Designing a nanobody against a Xanthobacter cupin protein

The target is an (S)-ureidoglycine aminohydrolase cupin domain-containing protein from Xanthobacter, possibly just one domain of it. The binder is a 123-residue nanobody, numbered sequentially rather than by an antibody scheme. Every structure and binding effect here is computed, not measured, and may be mistaken.

Target sequence: MMPMRHRIREAAMTVRSIRFDPRPAVEAASSTTVHEWYQDRTGAFSAGFWASHPCEIAVTYEEDEFCVLIEGTVELTDASGHTETYEAGASFLIPSGFTGTWKSVTAVRKFYVVHLPKAPAAQTSTG

Starting binder: QVQLVESGGGLVQAGGSLRLSCAASGSTKPSVGPGWYRQAPGKERELVAAIRPRGRKAYADSVKGRFTISRDNAKNTVYLQMNSLKPEDTAVYYCNFIFVYTEDGYTDNTEYWGKGTPVTVSS

Folding the sequences together gives this model.
Amino acid sequence: MMPMRHRIREAAMTVRSIRFDPRPAVEAASSTTVHEWYQDRTGAFSAGFWASHPCEIAVTYEEDEFCVLIEGTVELTDASGHTETYEAGASFLIPSGFTGTWKSVTAVRKFYVVHLPKAPAAQTSTG
Amino acid sequence: QVQLVESGGGLVQAGGSLRLSCAASGSTKPSVGPGWYRQAPGKERELVAAIRPRGRKAYADSVKGRFTISRDNAKNTVYLQMNSLKPEDTAVYYCNFIFVYTEDGYTDNTEYWGKGTPVTVSS
């Protein structure tokens, strides 16, 4: 527990907007970096930034992921072998059930939002 | 403070198998993106496999079909089963855990890396 996190006793009761830092850095020694800025209490919804050096990654999705490509070029190949190419500024969605390949043709950076369609049941209040 | 304990590396002949494990202690919440990375001499640290709490898996293309990542959320542990090992898989393997904390509209990311476990695959 960080000692000074409780200096504002009433702030935990207030629902407040959350600032994301849009400049995640890819560490020089690592091919990919994740900066997830928000995850809801159930884990079914999250958002953040992801970056990579050029790479090719096999992916299998059990969640929907909305992407905005901020920098670079991506080739996304599905199970049939069909490839879509996305460049900086593109918005696209990778739906649950997708199996294929994400290729960062260049260094890339993206904003993402993830929604898990079959999130674990949240512990609901009795109200 | 989170501590990572890696195990399972070593020397193995080509075609063999190893199972790596990495346990995170000191946290009661699951990591958002535990994964395995590797670094061979003179190369950057590259993603090998990653798994989200919700089951998404990603693999470097070079290991697809040979390596399997899995997790045990109750133990905050991630595993890498490495089959059909090749000399090209020789590297130091690192686990990575990321924890996200949000309080008072501020978000903080704390990233933890293991010390690395060497894997050598002889021909």

The site includes the target strands around E36 and A58 and their neighboring loops. The binder's CDR3 lies along target H35 to W37, while CDR2 faces the acidic E63 and E65. Binder K57, Y59 and D61 pair backbone to backbone with target T60, A58 and E56, and framework residues meet target S31, T32 and H53. Each round is compared with the parent sequence, meaning the best design so far.

Round 1 tries T107S in CDR3, where threonine rests against target W37 and hydrogen-bonds to its backbone. If T107S were made, binding would probably be improved. Serine keeps both interactions, so the threonine methyl seems dispensable, though the contacts do not explain the gain. S107 is carried forward.

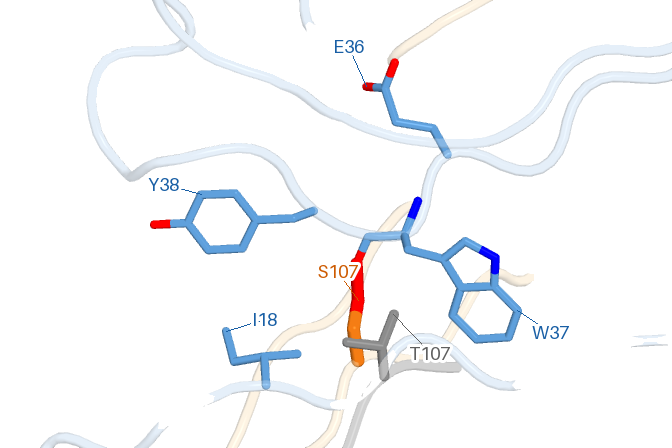
T107S beside target E36, W37 and Y38, with the old side chain gray, the new one orange and target residues blue. Throughout, dashed lines are the polar contacts of just the one model drawn; a bond that most other predictions lack is treated as absent in the text.

Round 2 tries R56S in CDR2. The arginine packs and hydrogen-bonds with target Y61 and forms a salt bridge with E65, but lies near the positive K110. With R56S in place, predicted binding is stronger than for the parent sequence. Serine still touches Y61 and hydrogen-bonds to E63 and the E62 backbone, while binder R52 moves from E36 to E65. A short polar side chain may fit this loop better while leaving E65 to R52. S56 is kept.

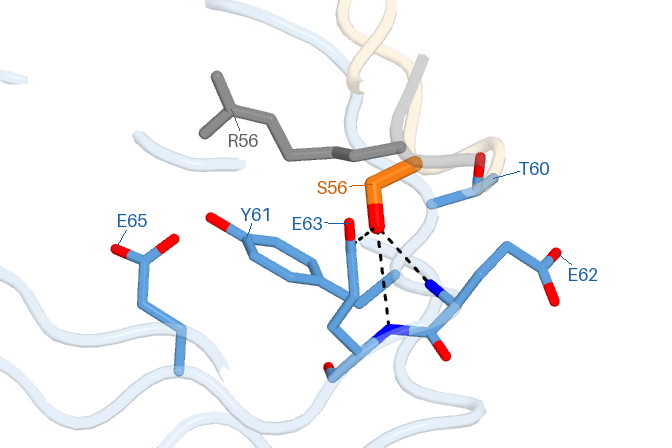
R56S with target Y61, E62, E63 and E65.

Round 3 tries Y59I+D104M+N109K. Binder Y59 pairs with the target A58 backbone, D104 grazes T14 and R16, and N109 lies against H35, hydrogen-bonding to it and to the E36 backbone. These substitutions are predicted to loosen the binder's grip. I59 preserves the pairing and M104 reaches target M13, but K109 only packs on H35. The missing hydrogen bonds are a plausible cause, although three changes share the result. The parent stays.

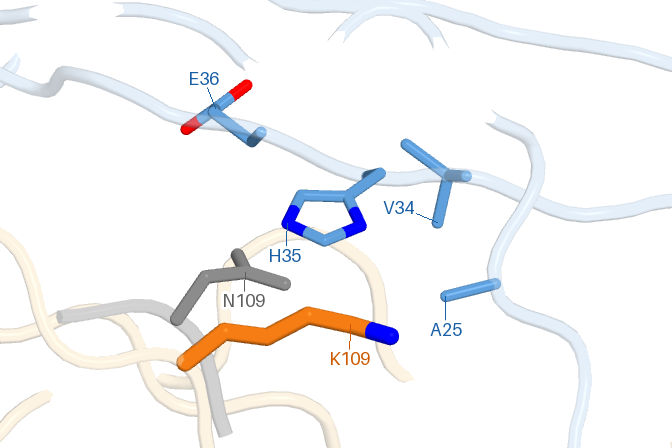
N109K beside target V34, H35 and E36.

Round 4 tries R52F+V100I. Binder R52 bridges to target E65, near K110, and V100 in CDR3 sits against E36 and Y38. When the pair is introduced, predicted binding declines sharply. The variant has no reliable placement, so its contacts cannot be read. Phenylalanine would leave an acidic patch without its positive partner, but I100 may also contribute. Neither is kept.

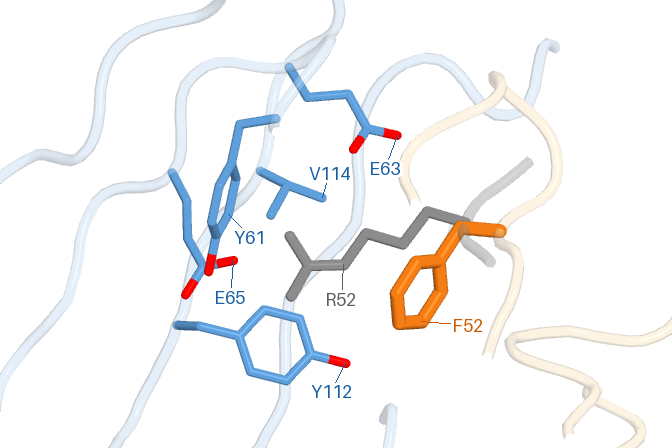
R52F among target Y61, E63, E65 and Y112.

Round 5 tries R54N+N109L. Binder R54, in CDR2, hydrogen-bonds to the target T42 backbone and lies against E63 and L116, while N109 holds H35 and the E36 backbone. If both were made, binding would probably be severely compromised. Again no dependable complex emerges. Asparagine lacks arginine's reach and leucine's side chain cannot hydrogen-bond, so either could be responsible. Both are dropped.

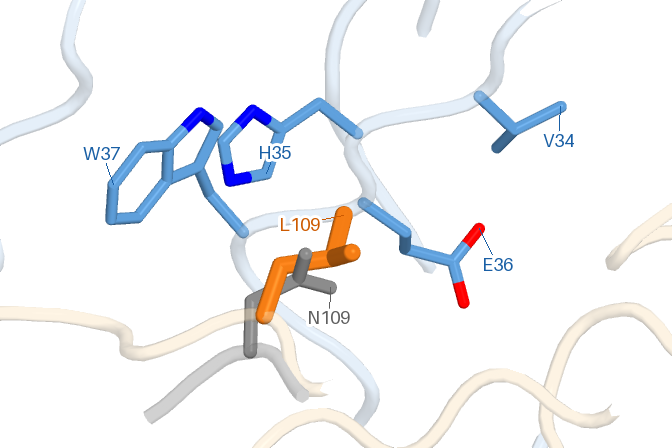
N109L laid onto the parent's pose, near target H35, E36 and W37.

Round 6 tries G33I+P53R. Binder G33, in CDR1, has no consistent target contact, and P53, in CDR2, only brushes Q39. With this pair in place, modelled binding is stronger than for the parent sequence. I33 packs against target V34, R53 hydrogen-bonds to Q39 and touches G43, and binder R52 leaves E65 for E36 and Y112. Both larger side chains seem to use previously empty space, and the credit cannot be divided. Both are carried forward.

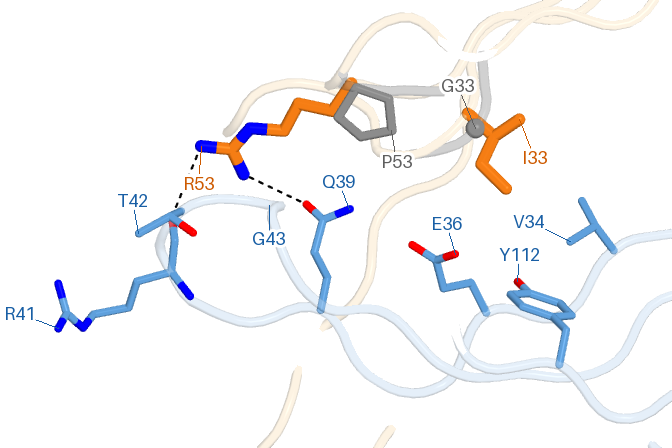
P53R and G33I with target V34, E36, Q39 and G43.

Round 7 tries G55H+S56K+N109D. Binder G55 grazes target E62, S56 hydrogen-bonds to E63 and the E62 backbone, and N109 touches H35 and W37 while bonding to the E36 backbone. The three substitutions are expected to loosen the grip greatly. With no trustworthy pose, the cause is uncertain: CDR2 may be crowded, or the new negative charge may be unwelcome near E36. The parent stays.

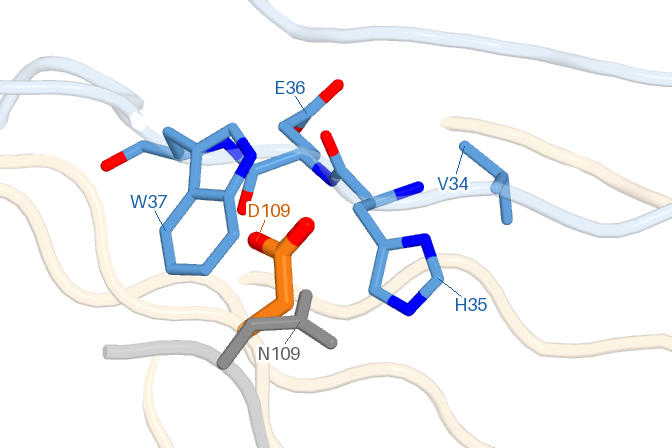
N109D laid onto the parent's pose, near target H35, E36 and W37.

Round 8 tries R52K+R54M+Y106P. Binder R52 engages target E36 and Y112, R54 contacts the T42 backbone, G43, E63 and L116, and Y106 in CDR3 skims I18. When these are introduced, computed binding declines steeply. K52 bridges to E63 and E65, M54 packs around F45, and P106 meets W37, but the binder shifts and loses framework hydrogen bonds to target S31, T32 and H53. The new local contacts apparently cannot repay that loss. None is kept.

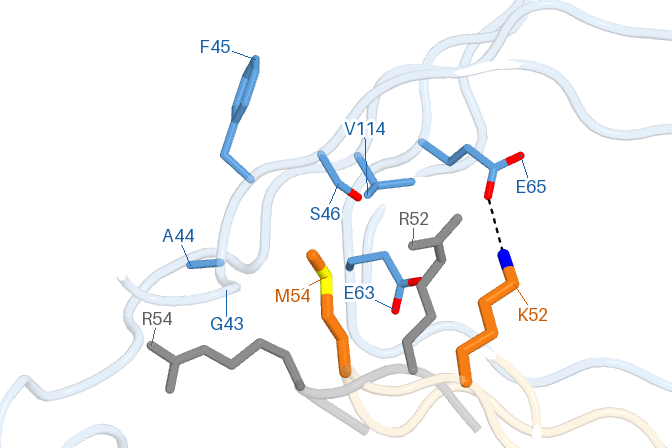
R54M and R52K with target F45, E63, E65 and V114.

Round 9 tries N109D alone, replacing the asparagine that touches target H35, W37 and the E36 backbone. If N109D were made, binding would probably be compromised. Aspartate makes no lasting contact, binder S107 loses its bond to W37, and T102 leaves I18. Aspartate is nearly the same size but is charged and lacks the amide hydrogen-bond donor, suggesting that the amide helps anchor CDR3. N109 stays.

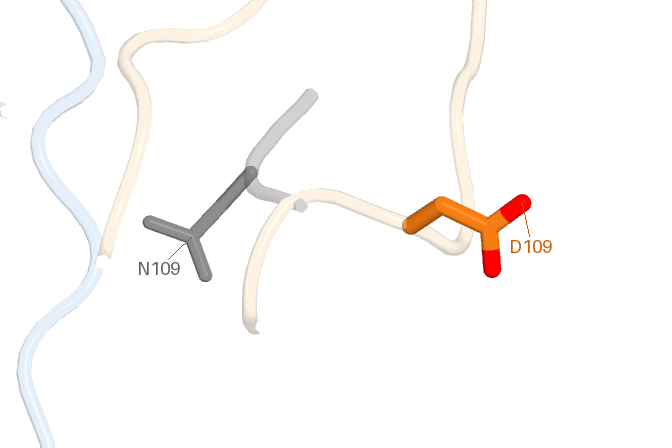
N109D, with the parent binder laid onto the variant's pose.

Round 10 tries G105R in CDR3, where glycine lightly touches target R16 through R19. With G105R in place, predicted binding is about the same as for the parent sequence. R105 pairs with the R19 backbone, and binder D104 gains a salt bridge to R16. Repulsion between R105 and R19 may cancel those gains. The substitution is not adopted.

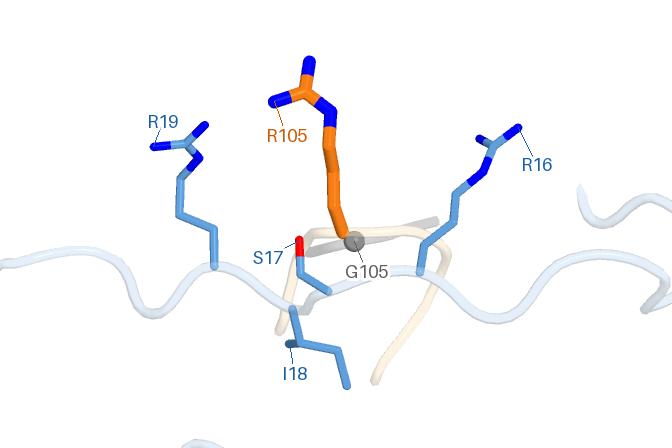
G105R beside target R16, S17, I18 and R19.

Round 11 tries D108I, at a CDR3 aspartate that just brushes target W37. The modelled grip stays about as it was. Isoleucine finds no steady partner, so this side chain probably contributes little to the interface. D108 is retained.

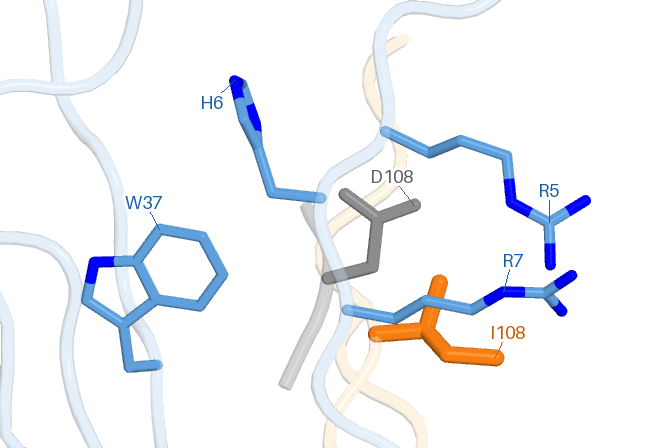
D108I with target R5, H6, R7 and W37.

Round 12 tries R52K+S56G. Binder R52 holds target E36 and Y112, and S56 bonds to E63 and the E62 backbone. When the pair is introduced, predicted binding declines. K52 turns to Y61 and E65, while G56 makes only glancing contact. Lysine keeps the charge but offers fewer hydrogen-bonding options than arginine, and glycine has no hydroxyl, so either change could matter. The parent stays.

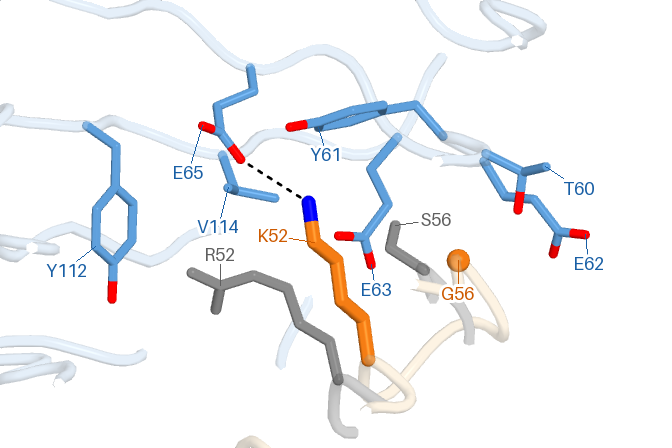
R52K and S56G with target Y61, E62, E63 and E65.

Round 13 tries R52M alone, replacing the arginine that bridges to target E36 and hydrogen-bonds to Y112. If R52M were made, binding would probably be badly compromised. Methionine scarcely reaches E63, and binder T102 loses I18. Because methionine is long but neutral, this isolated change suggests that the acidic patch needs arginine's charged head as well as its length. R52 stays.

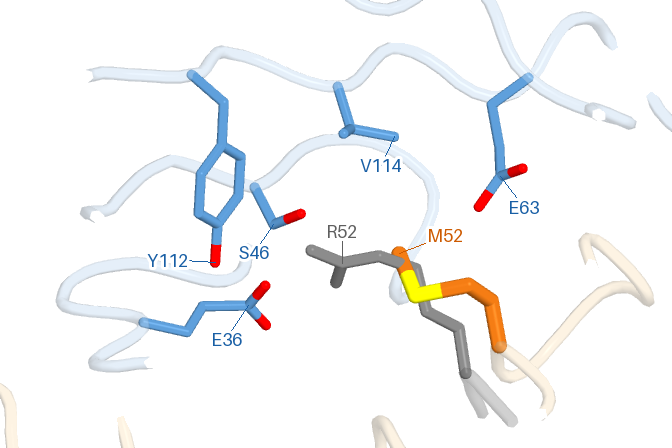
R52M among target E36, E63 and Y112.

Round 14 tries P30R+A58F+V100F. Binder P30, in CDR1, has no regular partner, A58 in CDR2 skims target I57 to V59, and V100 rests on E36 and Y38. With these in place, computed binding is stronger than for the parent sequence. R30 hydrogen-bonds to target Q39 and the D40 and R41 backbones, F58 packs against V59 and Y61, and F100 covers W37 to Q39. Binder R52 trades E36 and Y112 for E65, and V32 replaces I33 against target V34. Broader aromatic packing and new hydrogen bonds probably help, though no substitution is tested separately. All three are carried forward.

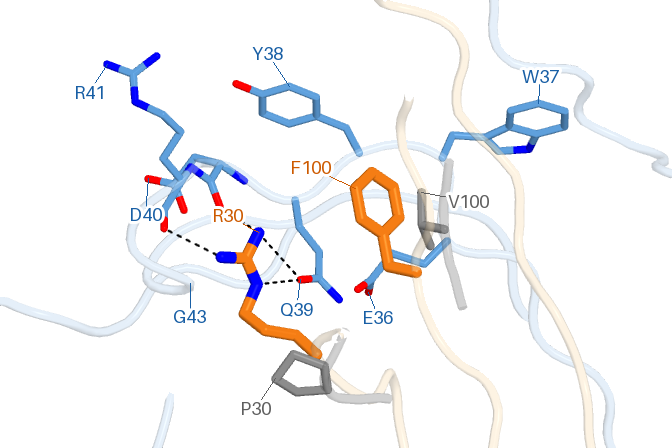
V100F and P30R with target W37, Y38, Q39, D40 and R41.

Round 15 tries S56D+Y106N+S107D. Binder S56 contacts target Y61 to E63, Y106 now rests on M4, and S107 bonds to the W37 backbone. These substitutions are predicted to loosen the grip drastically. No credible pose is found. D56 would face the target's glutamates, making repulsion a reasonable suspect, but the CDR3 changes could hurt too. All are dropped.

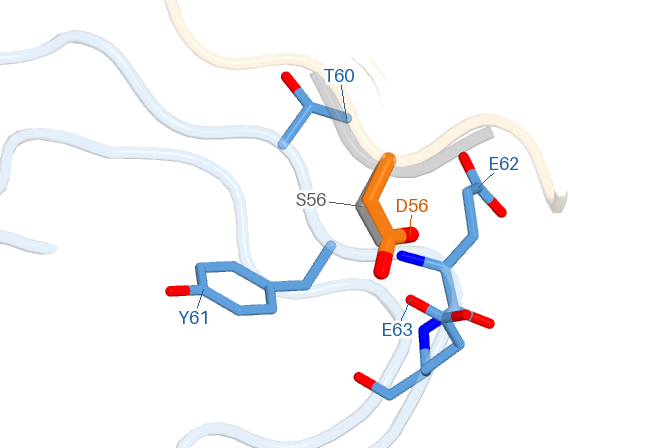
S56D laid onto the parent's pose, near target Y61, E62 and E63.

Round 16 tries Y101N, at a CDR3 tyrosine without a consistent target contact. When Y101N is introduced, predicted binding holds steady. Asparagine finds no partner either, and although binder F100 adds contact with E36, position 101 seems to lie outside the working interface. Y101 is retained.

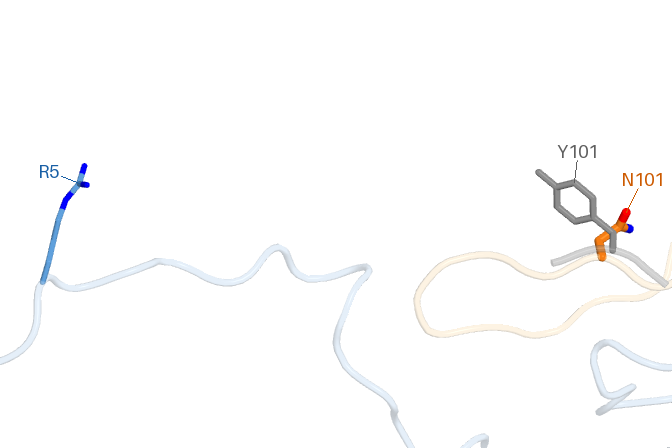
Y101N with target R5.

Round 17 tries D104N+N109K. Binder D104 touches target I8, and N109 packs against H35 and E36 and bonds to the E36 backbone. If both were made, binding would probably be heavily compromised. N104 loses its contact, K109 keeps H35 but bonds to the V34 backbone instead, and binder S107 lets go of W37. This resembles the loosening of CDR3 with N109D, although D104N may share the blame. Neither is kept.

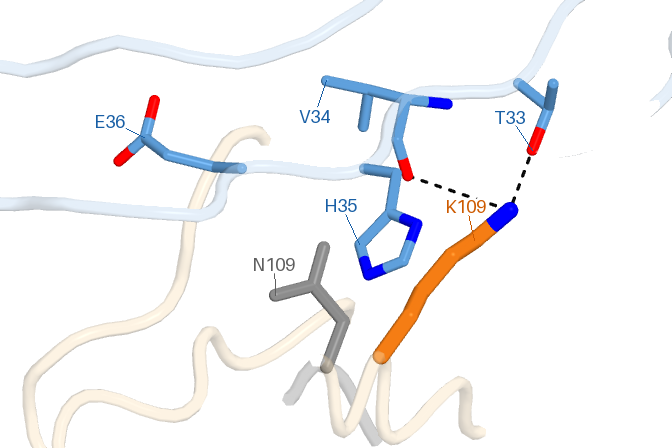
N109K beside target T33, V34, H35 and E36.

The best design comes from round 14 and carries P30R+G33I+P53R+R56S+A58F+V100F+T107S. Its interface is confidently modelled, and its predicted binding is far better than that of the starting binder.

Final binder: QVQLVESGGGLVQAGGSLRLSCAASGSTKRSVIPGWYRQAPGKERELVAAIRRRGSKFYADSVKGRFTISRDNAKNTVYLQMNSLKPEDTAVYYCNFIFFYTEDGYSDNTEYWGKGTPVTVSS

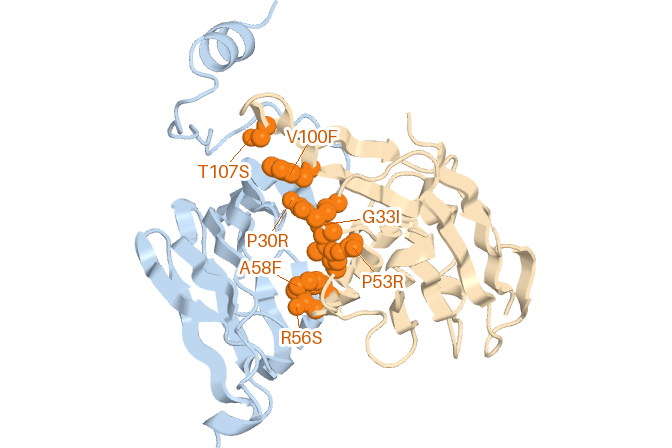
The final complex, with the target pale blue, the binder pale orange and side chains that differ from the start as orange spheres.

The predictions favor a binder that preserves the backbone pairing of its positions 57, 59 and 61 with the target strand, and the framework contacts of Y37, E44, R45 and L47. At binder position 52 they favor arginine facing the target's glutamates, and at 56 a small hydroxyl-bearing serine. Arginine also appears suitable at 54, though it is never changed alone. Along target H35 to W37, they favor serine at binder 107 and asparagine at 109, both bonding to the target backbone.

Around that core, the favored combinations put phenylalanine at binder 58 and 100, against target Y61 and W37 to Q39, and arginine at 30, toward the Q39 to R41 stretch. I33 and R53 help as a pair, although their early contacts do not persist. The changes tried at 101, 105 and 108 make little predicted difference. The predictions argue most clearly against removing the charge at 52 or replacing the amide at 109, and more tentatively against an acidic residue at 56 or changes that pull the framework off the target.